# Shaping a nanobody against a Leptospira thiol-disulfide isomerase

The target is a thiol-disulfide isomerase from Leptospira, or possibly one domain of it. The site combines a helix near the C-terminus with a neighboring strand and short stretches of loop. Structures and outcomes here are all computed, so every effect on binding is a prediction rather than a measurement.

Target sequence: MIVLDFWATWCEPCAKAVPTINEWKHSVSETDFVFRGINTDTTEPLDKIKKDMIRLNMSYPTLLDKDWKMTDFYKVEGIPCVLVFDRSGKIVYRQYGLEKEDLTGLLIRSHVWAKSDLP

Starting nanobody: EVQLQESGGGLVQAGGSLRLSCAASGSIFSTYDVGWYRQAPGKQREVVAVINTQGITGYVDSVKGRFTISRDNAKNTVYLQMNSLKPEDTAVYYCNVKPKYSGNPEEWGKGTLVTVSS

Co-folded model of the target and the binder:
């Protein structure tokens, strides 16, 4: 399973979601789930993005999407946005505004997805 | 667009049972993961149960063994069978769909009230 967290340095709701995503990552098996941020800033320098990742205590690496190639391909229409993919690359979860979902819900859903994704 | 309508709520004595229904408009219900959530007065909305498109289920610990989520894709309906009800189960119950595909927001029902008296 792959979890993508679409965010930007200017996005306060994205920043508020990071503690929940950190705890979600630490509560699931690393053999079952991989977490990556997708940074959507177009003009921010890399060193500012890295400083914000440290300031927000992001426990997962981020990829830069400066040209919005991934953002557009997956039809991410706003941030914060979390996408979850199964092993076949299909989206099984799309949530705008992850601060509106609690950790218990994410863990219950993660259990369901991992059982569905068994080889 | 999907619209959701919950039904089956009411007043019941502790230890009793209720069956909630969530009917979806349109024919795309089989492509959605469905959740039951509840909100007690003065509390945040919390997950109760989830069912995916393959029929795999998950439950919050406080309802395991008492509640059963199921789906009937031919009827575009998801059920929550609630047994051994407790006063702590008193809440407005909502169904919710999480789309797997691009472009669609999540959808929520209007809710149905469940009151469990001691």
């Amino acid at each position: 399973m792959i979890v993508l967290d679409f965010w930007a340095t200017w996005c306060e709701p994205c920043a508020k979601a990071v503690p929940t995503i950190n705890e979600w990552k630490h509560s699931v098996s690393e053999t079952d789930f991989v977490f990556r941020g997708i940074n959507t800033d177009t003009t921010e320098p890399l060193d500012k993005i890295k400083k914000d990742m440290i300031r927000l205590n992001m426990s997962y690496p981020t990829l830069l999407d400066k040209d919005w190639k991934m953002t557009d391909f997956y039809k991410v229409e706003g941030i914060p946005c979390v996408l979850v993919f199964d092993r076949s690359g299909k989206i099984v979860y799309r949530q705008y505004g992850l601060e509106k979902e609690d950790l218990t819900g994410l863990l219950i859903r993660s259990h369901v997805w991992a059982k569905s994704d068994l080889p | 667009e999907v619209q959701l309508q919950e039904s089956g709520g009411g007043l019941v004595q502790a230890g009793g049972s209720l069956r909630l229904s969530c009917a979806a408009s349109g024919s795309i219900f089989s492509t959605y993961d469905v959740g039951w959530y509840r909100q007690a007065p003065g509390k945040q909305r919390e997950v109760v149960a989830v069912i995916n498109t393959q029929g795999i289920t998950g439950y919050v610990d406080s309802v395991k063994g008492r509640f059963t989520i199921s789906r009937d894709n031919a009827k575009n309906t998801v059920y929550l069978q609630m047994n051994s009800l407790k006063p702590e189960d008193t809440a407005v119950y909502y169904c919710n769909v999480k789309p797997k595909y691009s472009g669609n927001p999540e959808e929520w029902g209007k809710g149905t009230l469940v009151t469990v008296s001691s």

Numbering runs sequentially along each chain, not by an antibody scheme. The nanobody's framework and CDR2 face the helix: Y37 hydrogen-bonds to target E101 and R109, and V47 rests against target T104 and G105. CDR3 lies along the strand around target V92 and Y93. Mutations always refer to the nanobody, and each design is built from and compared with the current lead, initially the starting sequence.

## The loops around the helix

What does Q54L do to a CDR2 glutamine that only grazes target S116? Predicted binding is sharply reduced, and the nanobody has no reliable placement. Leucine may suit this polar edge poorly, but so faint a contact does not explain so large a loss.

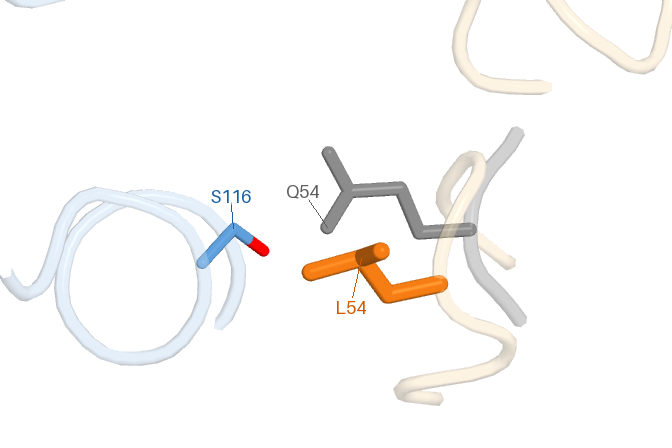
Q54L beside target S116, with the old side chain gray, the new one orange and target residues blue. Here and below, any dashes link polar atoms that lie close in one sampled model; some don't hold up in repeat predictions, and the text doesn't count them.

How does V50W+S102Q fare, given that V50 in CDR2 nestles against target I108 and R109 while S102 in CDR3 skims target R94? It underperforms badly in silico, with no trustworthy pose. Tryptophan may be too bulky for the space against the helix, although the two mutations cannot be separated.

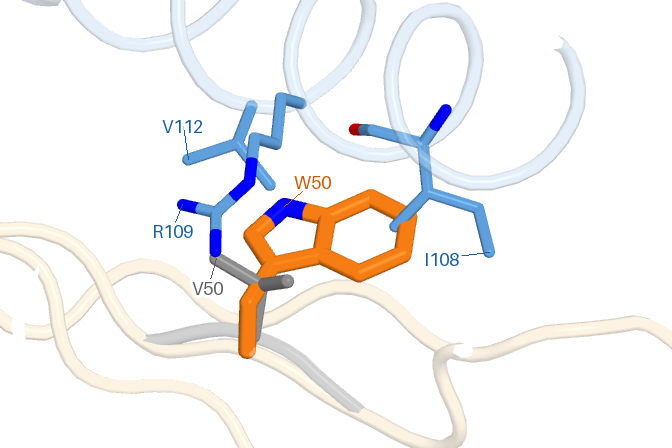
V50W, laid onto the earlier pose, with target I108, R109 and V112.

In CDR3, K98 touches target Y93, hydrogen-bonds to target Q95 and lies against the like-charged target R109, while P99 brushes target R94. What follows from K98Y+P99Y? The pair is predicted to be harmful, and the pose becomes uncertain. A likely repulsion goes, but two large rings and the loss of proline's rigidity could disturb the loop.

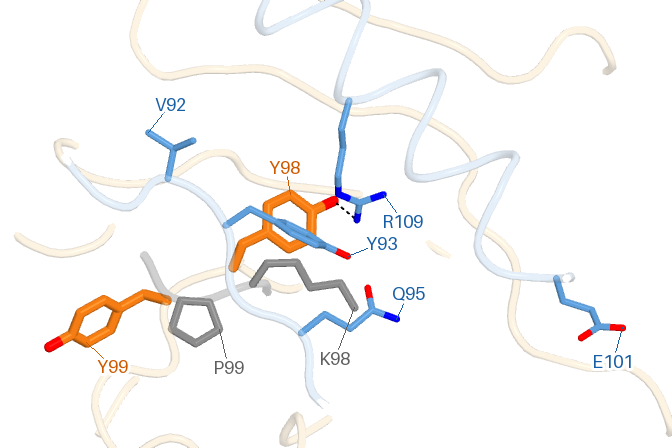
K98Y+P99Y with target V92, Y93, Q95, E101 and R109.

G58 in CDR2 lies just within reach of target I108 and V112. What is the effect of G58L? It is predicted to destabilize the complex severely, leaving no dependable placement. Leucine matches these hydrophobic neighbors chemically, so the trouble may be lack of room or a backbone shape that needs glycine.

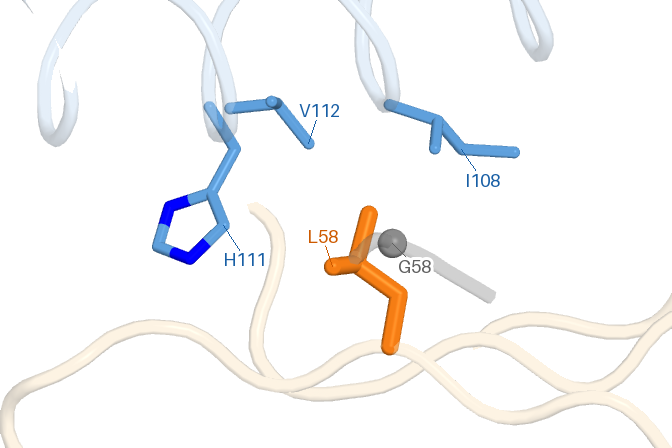
G58L with target I108, H111 and V112.

What about G35D+V50A, which changes a CDR1 glycine lightly touching target R109 and the valine against target I108 and R109? Predicted binding is greatly reduced, and no convincing pose emerges. Aspartate could pair with arginine but may be cramped here, and alanine offers the helix less hydrophobic surface. Either could be responsible.

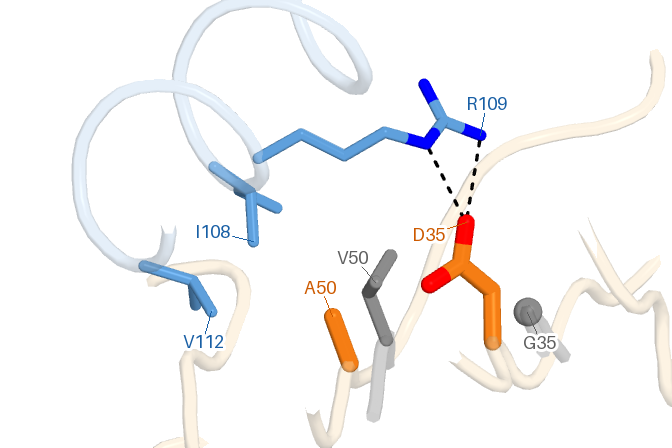
G35D+V50A with target I108, R109 and V112.

V50F+Y101D replaces the same valine and a CDR3 tyrosine that grazes target R94. How does it compare? It heavily underperforms in silico and cannot be placed reliably. Larger and smaller replacements for V50 have now accompanied losses, suggesting a close fit for valine, though each came with another mutation.

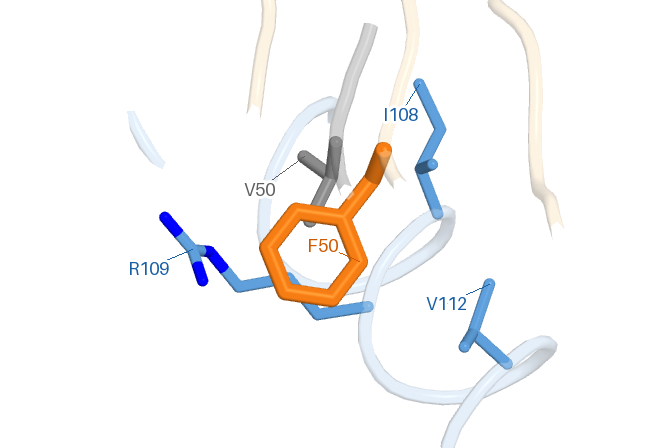
V50F with target I108, R109 and V112.

D33 in CDR1 makes glancing contact with target V92, R109 and W113, and S102 with target R94. Where does D33L+S102M lead? Predicted binding is reduced, with the pose left in doubt. Removing a negative charge near target R109 might cost more than the added hydrophobic surface returns, but methionine may also contribute.

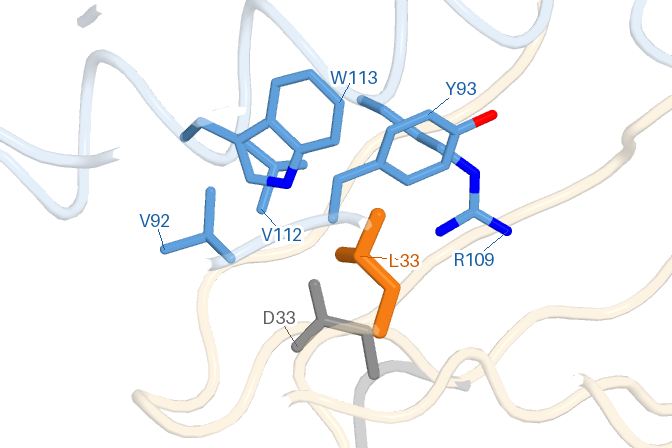
D33L, laid onto the earlier pose, with target V92, Y93, R109, V112 and W113.

What happens with N52I+G58D, when N52 in CDR2 leans on target V112 and hydrogen-bonds to target S116, and G58 skims target I108 and V112? The combination is predicted to be very harmful, and no credible pose remains. Isoleucine cannot make the side-chain hydrogen bond, while aspartate brings both bulk and charge to a hydrophobic patch.

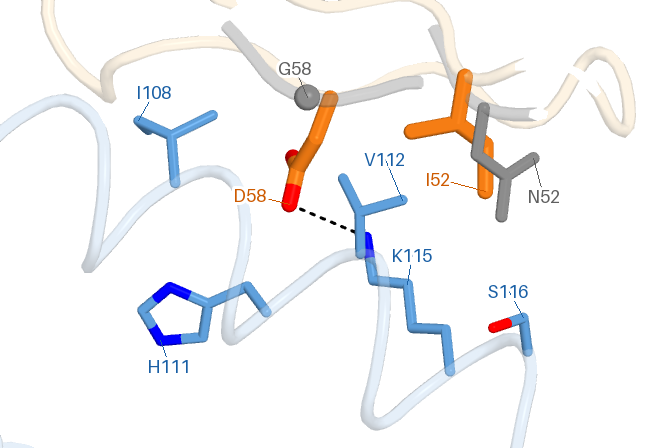
N52I+G58D with target I108, H111, V112, K115 and S116.

## CDR3 and the strand

G103 in CDR3 has only faint contact with target K75, E77 and R94. What does G103R bring? It outperforms the starting design in silico and becomes the current lead.

R103 lies against target E77, G78 and Y96, with a backbone hydrogen bond to E77. Elsewhere, P99 settles against target Y93 and R94, and K100 leaves target V92 and forms a backbone-to-backbone hydrogen bond with target R94. K98 moves away from target R109. The benefit may come from this reseating of the loop as much as from arginine itself.

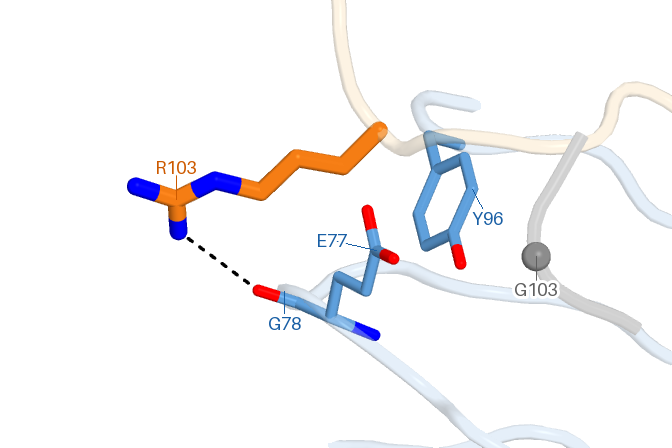
G103R with target E77, G78 and Y96, the earlier nanobody laid onto the new pose.

S30 in CDR1 has no lasting contact with the target, whereas K100 now has its backbone bonding to target R94. How does S30D+K100P perform? It is predicted to destabilize the complex. D30 still makes no lasting contact, and P100 only brushes target R94. P99 loses target Y93, R103 loses target G78 and its backbone bond to target E77, and K98 returns to target R109. Consecutive prolines may constrain the loop awkwardly, though S30D is not ruled out.

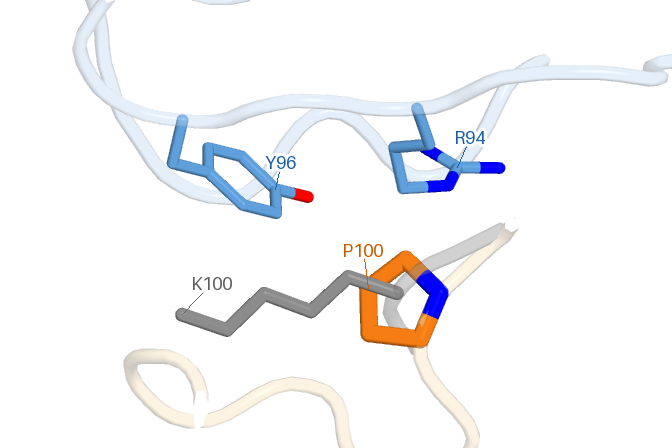
K100P with target R94 and Y96.

And P99R+K100P, which replaces that same lysine along with the proline lying against target V92, Y93 and R94? Predicted binding is improved, so both mutations join G103R in the current lead.

R99 has no persistent target contact, but P100 lies across target I91, V92 and Y93 and makes a backbone hydrogen bond to target R94. Y101 gains a hydrogen bond to the backbone of target I91. Moving the proline along by one position seems to fit the loop to the strand, which would explain why K100P fares differently beside P99. There are costs: R103 loses its backbone bond to target E77, and K98 gives up target Y93 and Q95 to sit against target R109 again.

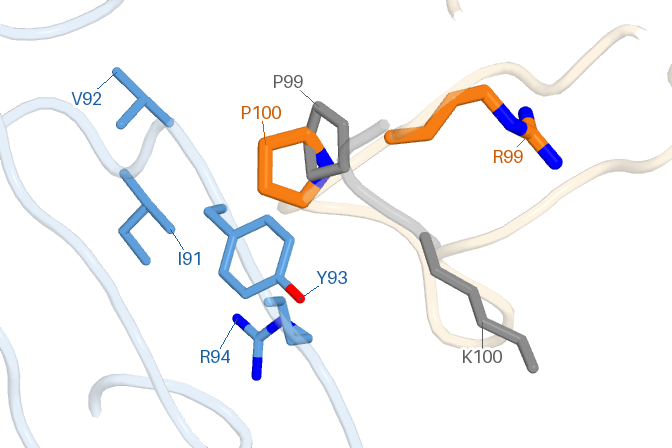
P99R+K100P with target I91, V92, Y93 and R94, the earlier nanobody laid onto the new pose.

## The rim of the interface

Q54 now rests against target S116. Does Q54N make a difference? Predicted binding is essentially unchanged, and the current lead stays. The shorter amide only grazes the serine, so close contact appears dispensable. Alongside Q54L, tested in an earlier background, this suggests that polarity matters more than reach.

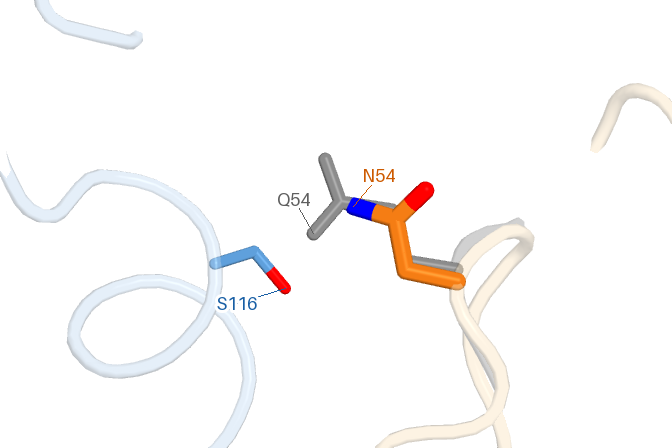
Q54N beside target S116.

What comes of D33E+G58L, with D33 now hydrogen-bonded to target W113 and G58 still skimming target I108 and V112? Predicted binding is drastically reduced, and the placement is unreliable. G58L alone caused a large loss earlier and could account for this one, so little can be inferred about glutamate.

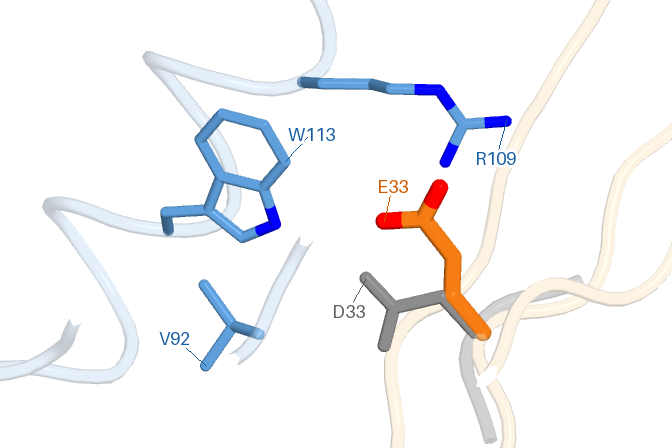
D33E, laid onto the earlier pose, with target V92, R109 and W113.

D33Y+I56Q changes that aspartate and a CDR2 isoleucine lying against target V112, K115 and S116. What is the result? The design underperforms by a wide margin in silico. The nanobody adopts a different pose, with Y33 against target W10 and Q56 making no stable contact. Added bulk at 33, lost hydrophobic contact at 56, or both may undermine the original arrangement.

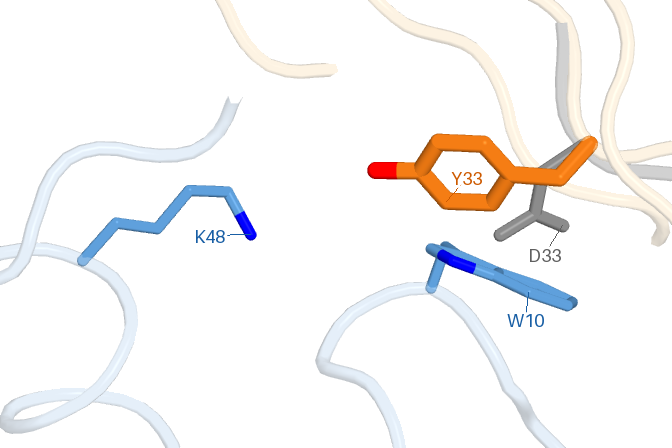
D33Y with target W10 and K48, the earlier nanobody laid onto the new pose.

Y101 lies against target I91 and hydrogen-bonds to its backbone. How does Y101E fare? It is predicted to be strongly harmful, with no pose that can be trusted. Glutamate lacks both the ring and the hydroxyl donor, which probably matter here. The loss also fits the earlier design containing Y101D.

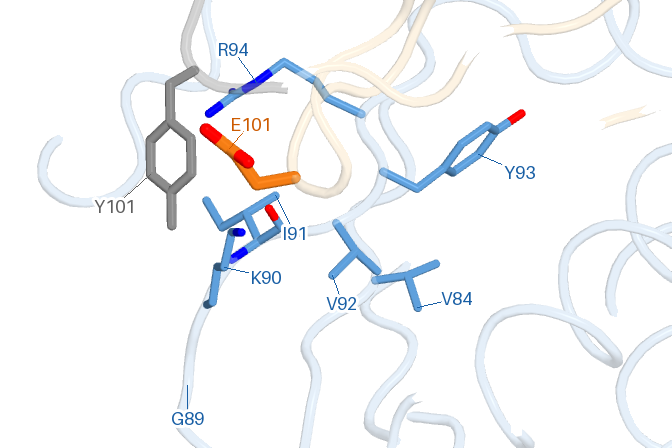
Y101E, laid onto the earlier pose, with target V84 and the stretch from G89 to R94.

N52 still touches target V112 and hydrogen-bonds to target S116, while R103 now forms a salt bridge with target E77. What does N52K+R103Y do? It is predicted to destabilize the complex greatly, and the pose is unresolved. Lysine may be too long for asparagine's niche, and tyrosine cannot keep the salt bridge, but their shares are unknown.

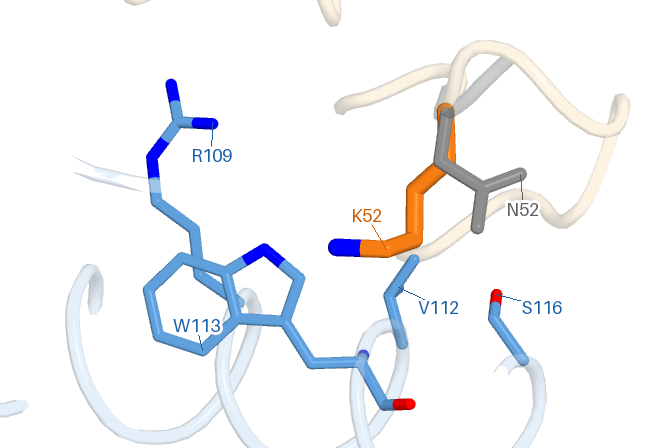
N52K, laid onto the earlier pose, with target R109, V112, W113 and S116.

What about T57P+P105L, where T57 in CDR2 grazes target V112 and P105 in CDR3 rests on target R94 and Y96? Predicted binding is reduced. Both new residues keep their predecessors' contacts. Q44 gains contact with target E101 and K98 with target Y93, but R103 loses its packing against target E77 and E106 its hydrogen bond to target Q95. Altered backbone preferences may shift the loops, though the contacts give no clear cause.

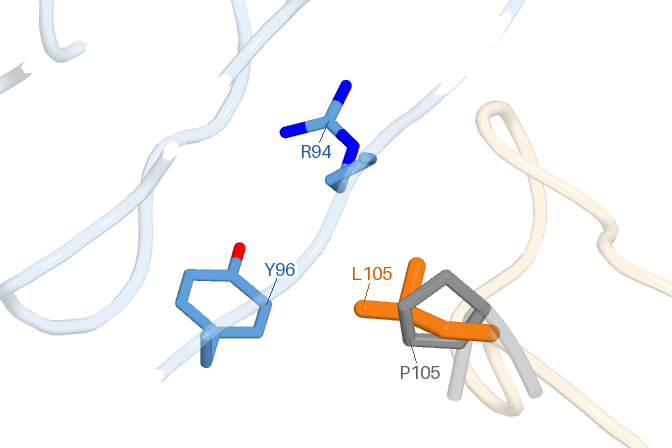
P105L with target R94 and Y96.

## Around target R109 and W113

K98 sits against the like-charged target R109, and R103 pairs with target E77. How does K98D+R103G compare? It outperforms the current lead in silico and takes its place, restoring the original glycine at 103.

D98 forms a salt bridge with target R109 and touches target Y93, while G103 only brushes target R94 and Y96. Contacts from D33 to target W113, Q54 to target S116 and P105 to target R94 weaken or disappear. Turning repulsion into attraction is the likeliest benefit, although K98D is not tested alone. Arginine at 103 appears dispensable in this version of the loop.

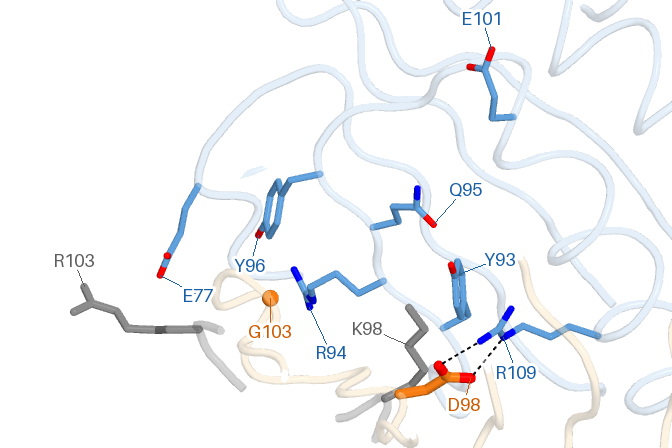
K98D+R103G with target E77, Y93, R94, Q95, Y96, E101 and R109.

D33 now only skims target V92 and W113. What does D33E do by itself? It is predicted to be harmful and is not kept. E33 hydrogen-bonds to target W113, Y101 and N104 form backbone hydrogen bonds with target R94, and N104 also bonds to target Q95. However, P100 loses target Y93 and Y101 loses its packing against target I91. The longer side chain may displace CDR3, trading a close fit for hydrogen bonds that do not compensate.

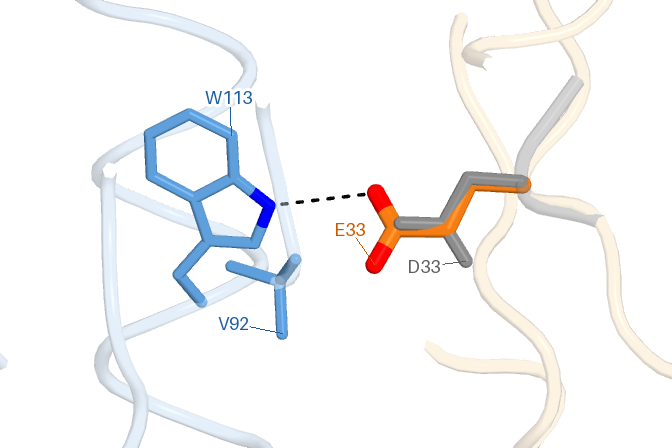
D33E with target V92 and W113.

## What the target asks of a binder

The best design carries K98D+P99R+K100P. It far outperforms the starting nanobody in silico, and its interface is modeled with confidence.

Final nanobody: EVQLQESGGGLVQAGGSLRLSCAASGSIFSTYDVGWYRQAPGKQREVVAVINTQGITGYVDSVKGRFTISRDNAKNTVYLQMNSLKPEDTAVYYCNVDRPYSGNPEEWGKGTLVTVSS

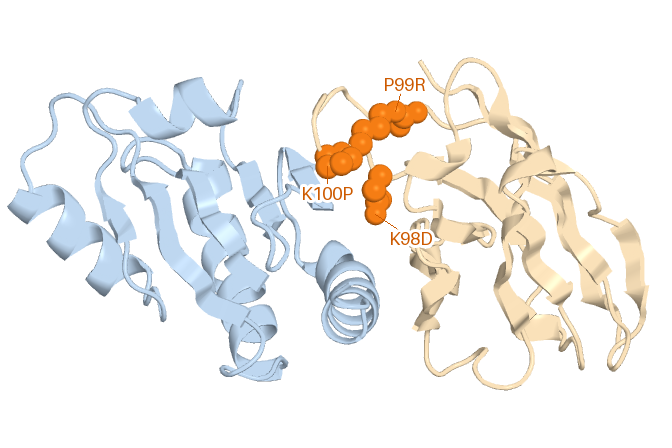
The final complex, with the target pale blue, the nanobody pale orange and side chains that differ from the start as orange spheres.

On the helix, the predictions favor modest hydrophobic side chains: nanobody V47 and V60 near target T104, V50 against target I108 and R109, and I56 against target V112 and K115. N52 supplies a compact amide for target S116. Target R109 appears best served by an acidic partner, D98, together with a hydrogen bond from Y37.

On the strand, they favor proline at nanobody position 100, preceded by arginine rather than another proline, covering target I91 to Y93 and bonding through the backbone to target R94. Tyrosine at 101 adds a ring and a hydrogen bond at target I91.

The predictions argue against adding a side chain at nanobody G58, making Q54 hydrophobic, lengthening D33 or making Y101 acidic. With less certainty, because the mutations came in pairs, they also discourage replacing V50, N52 or I56. Extra hydrogen bonds do not seem worth loosening the fit of CDR3 against the strand.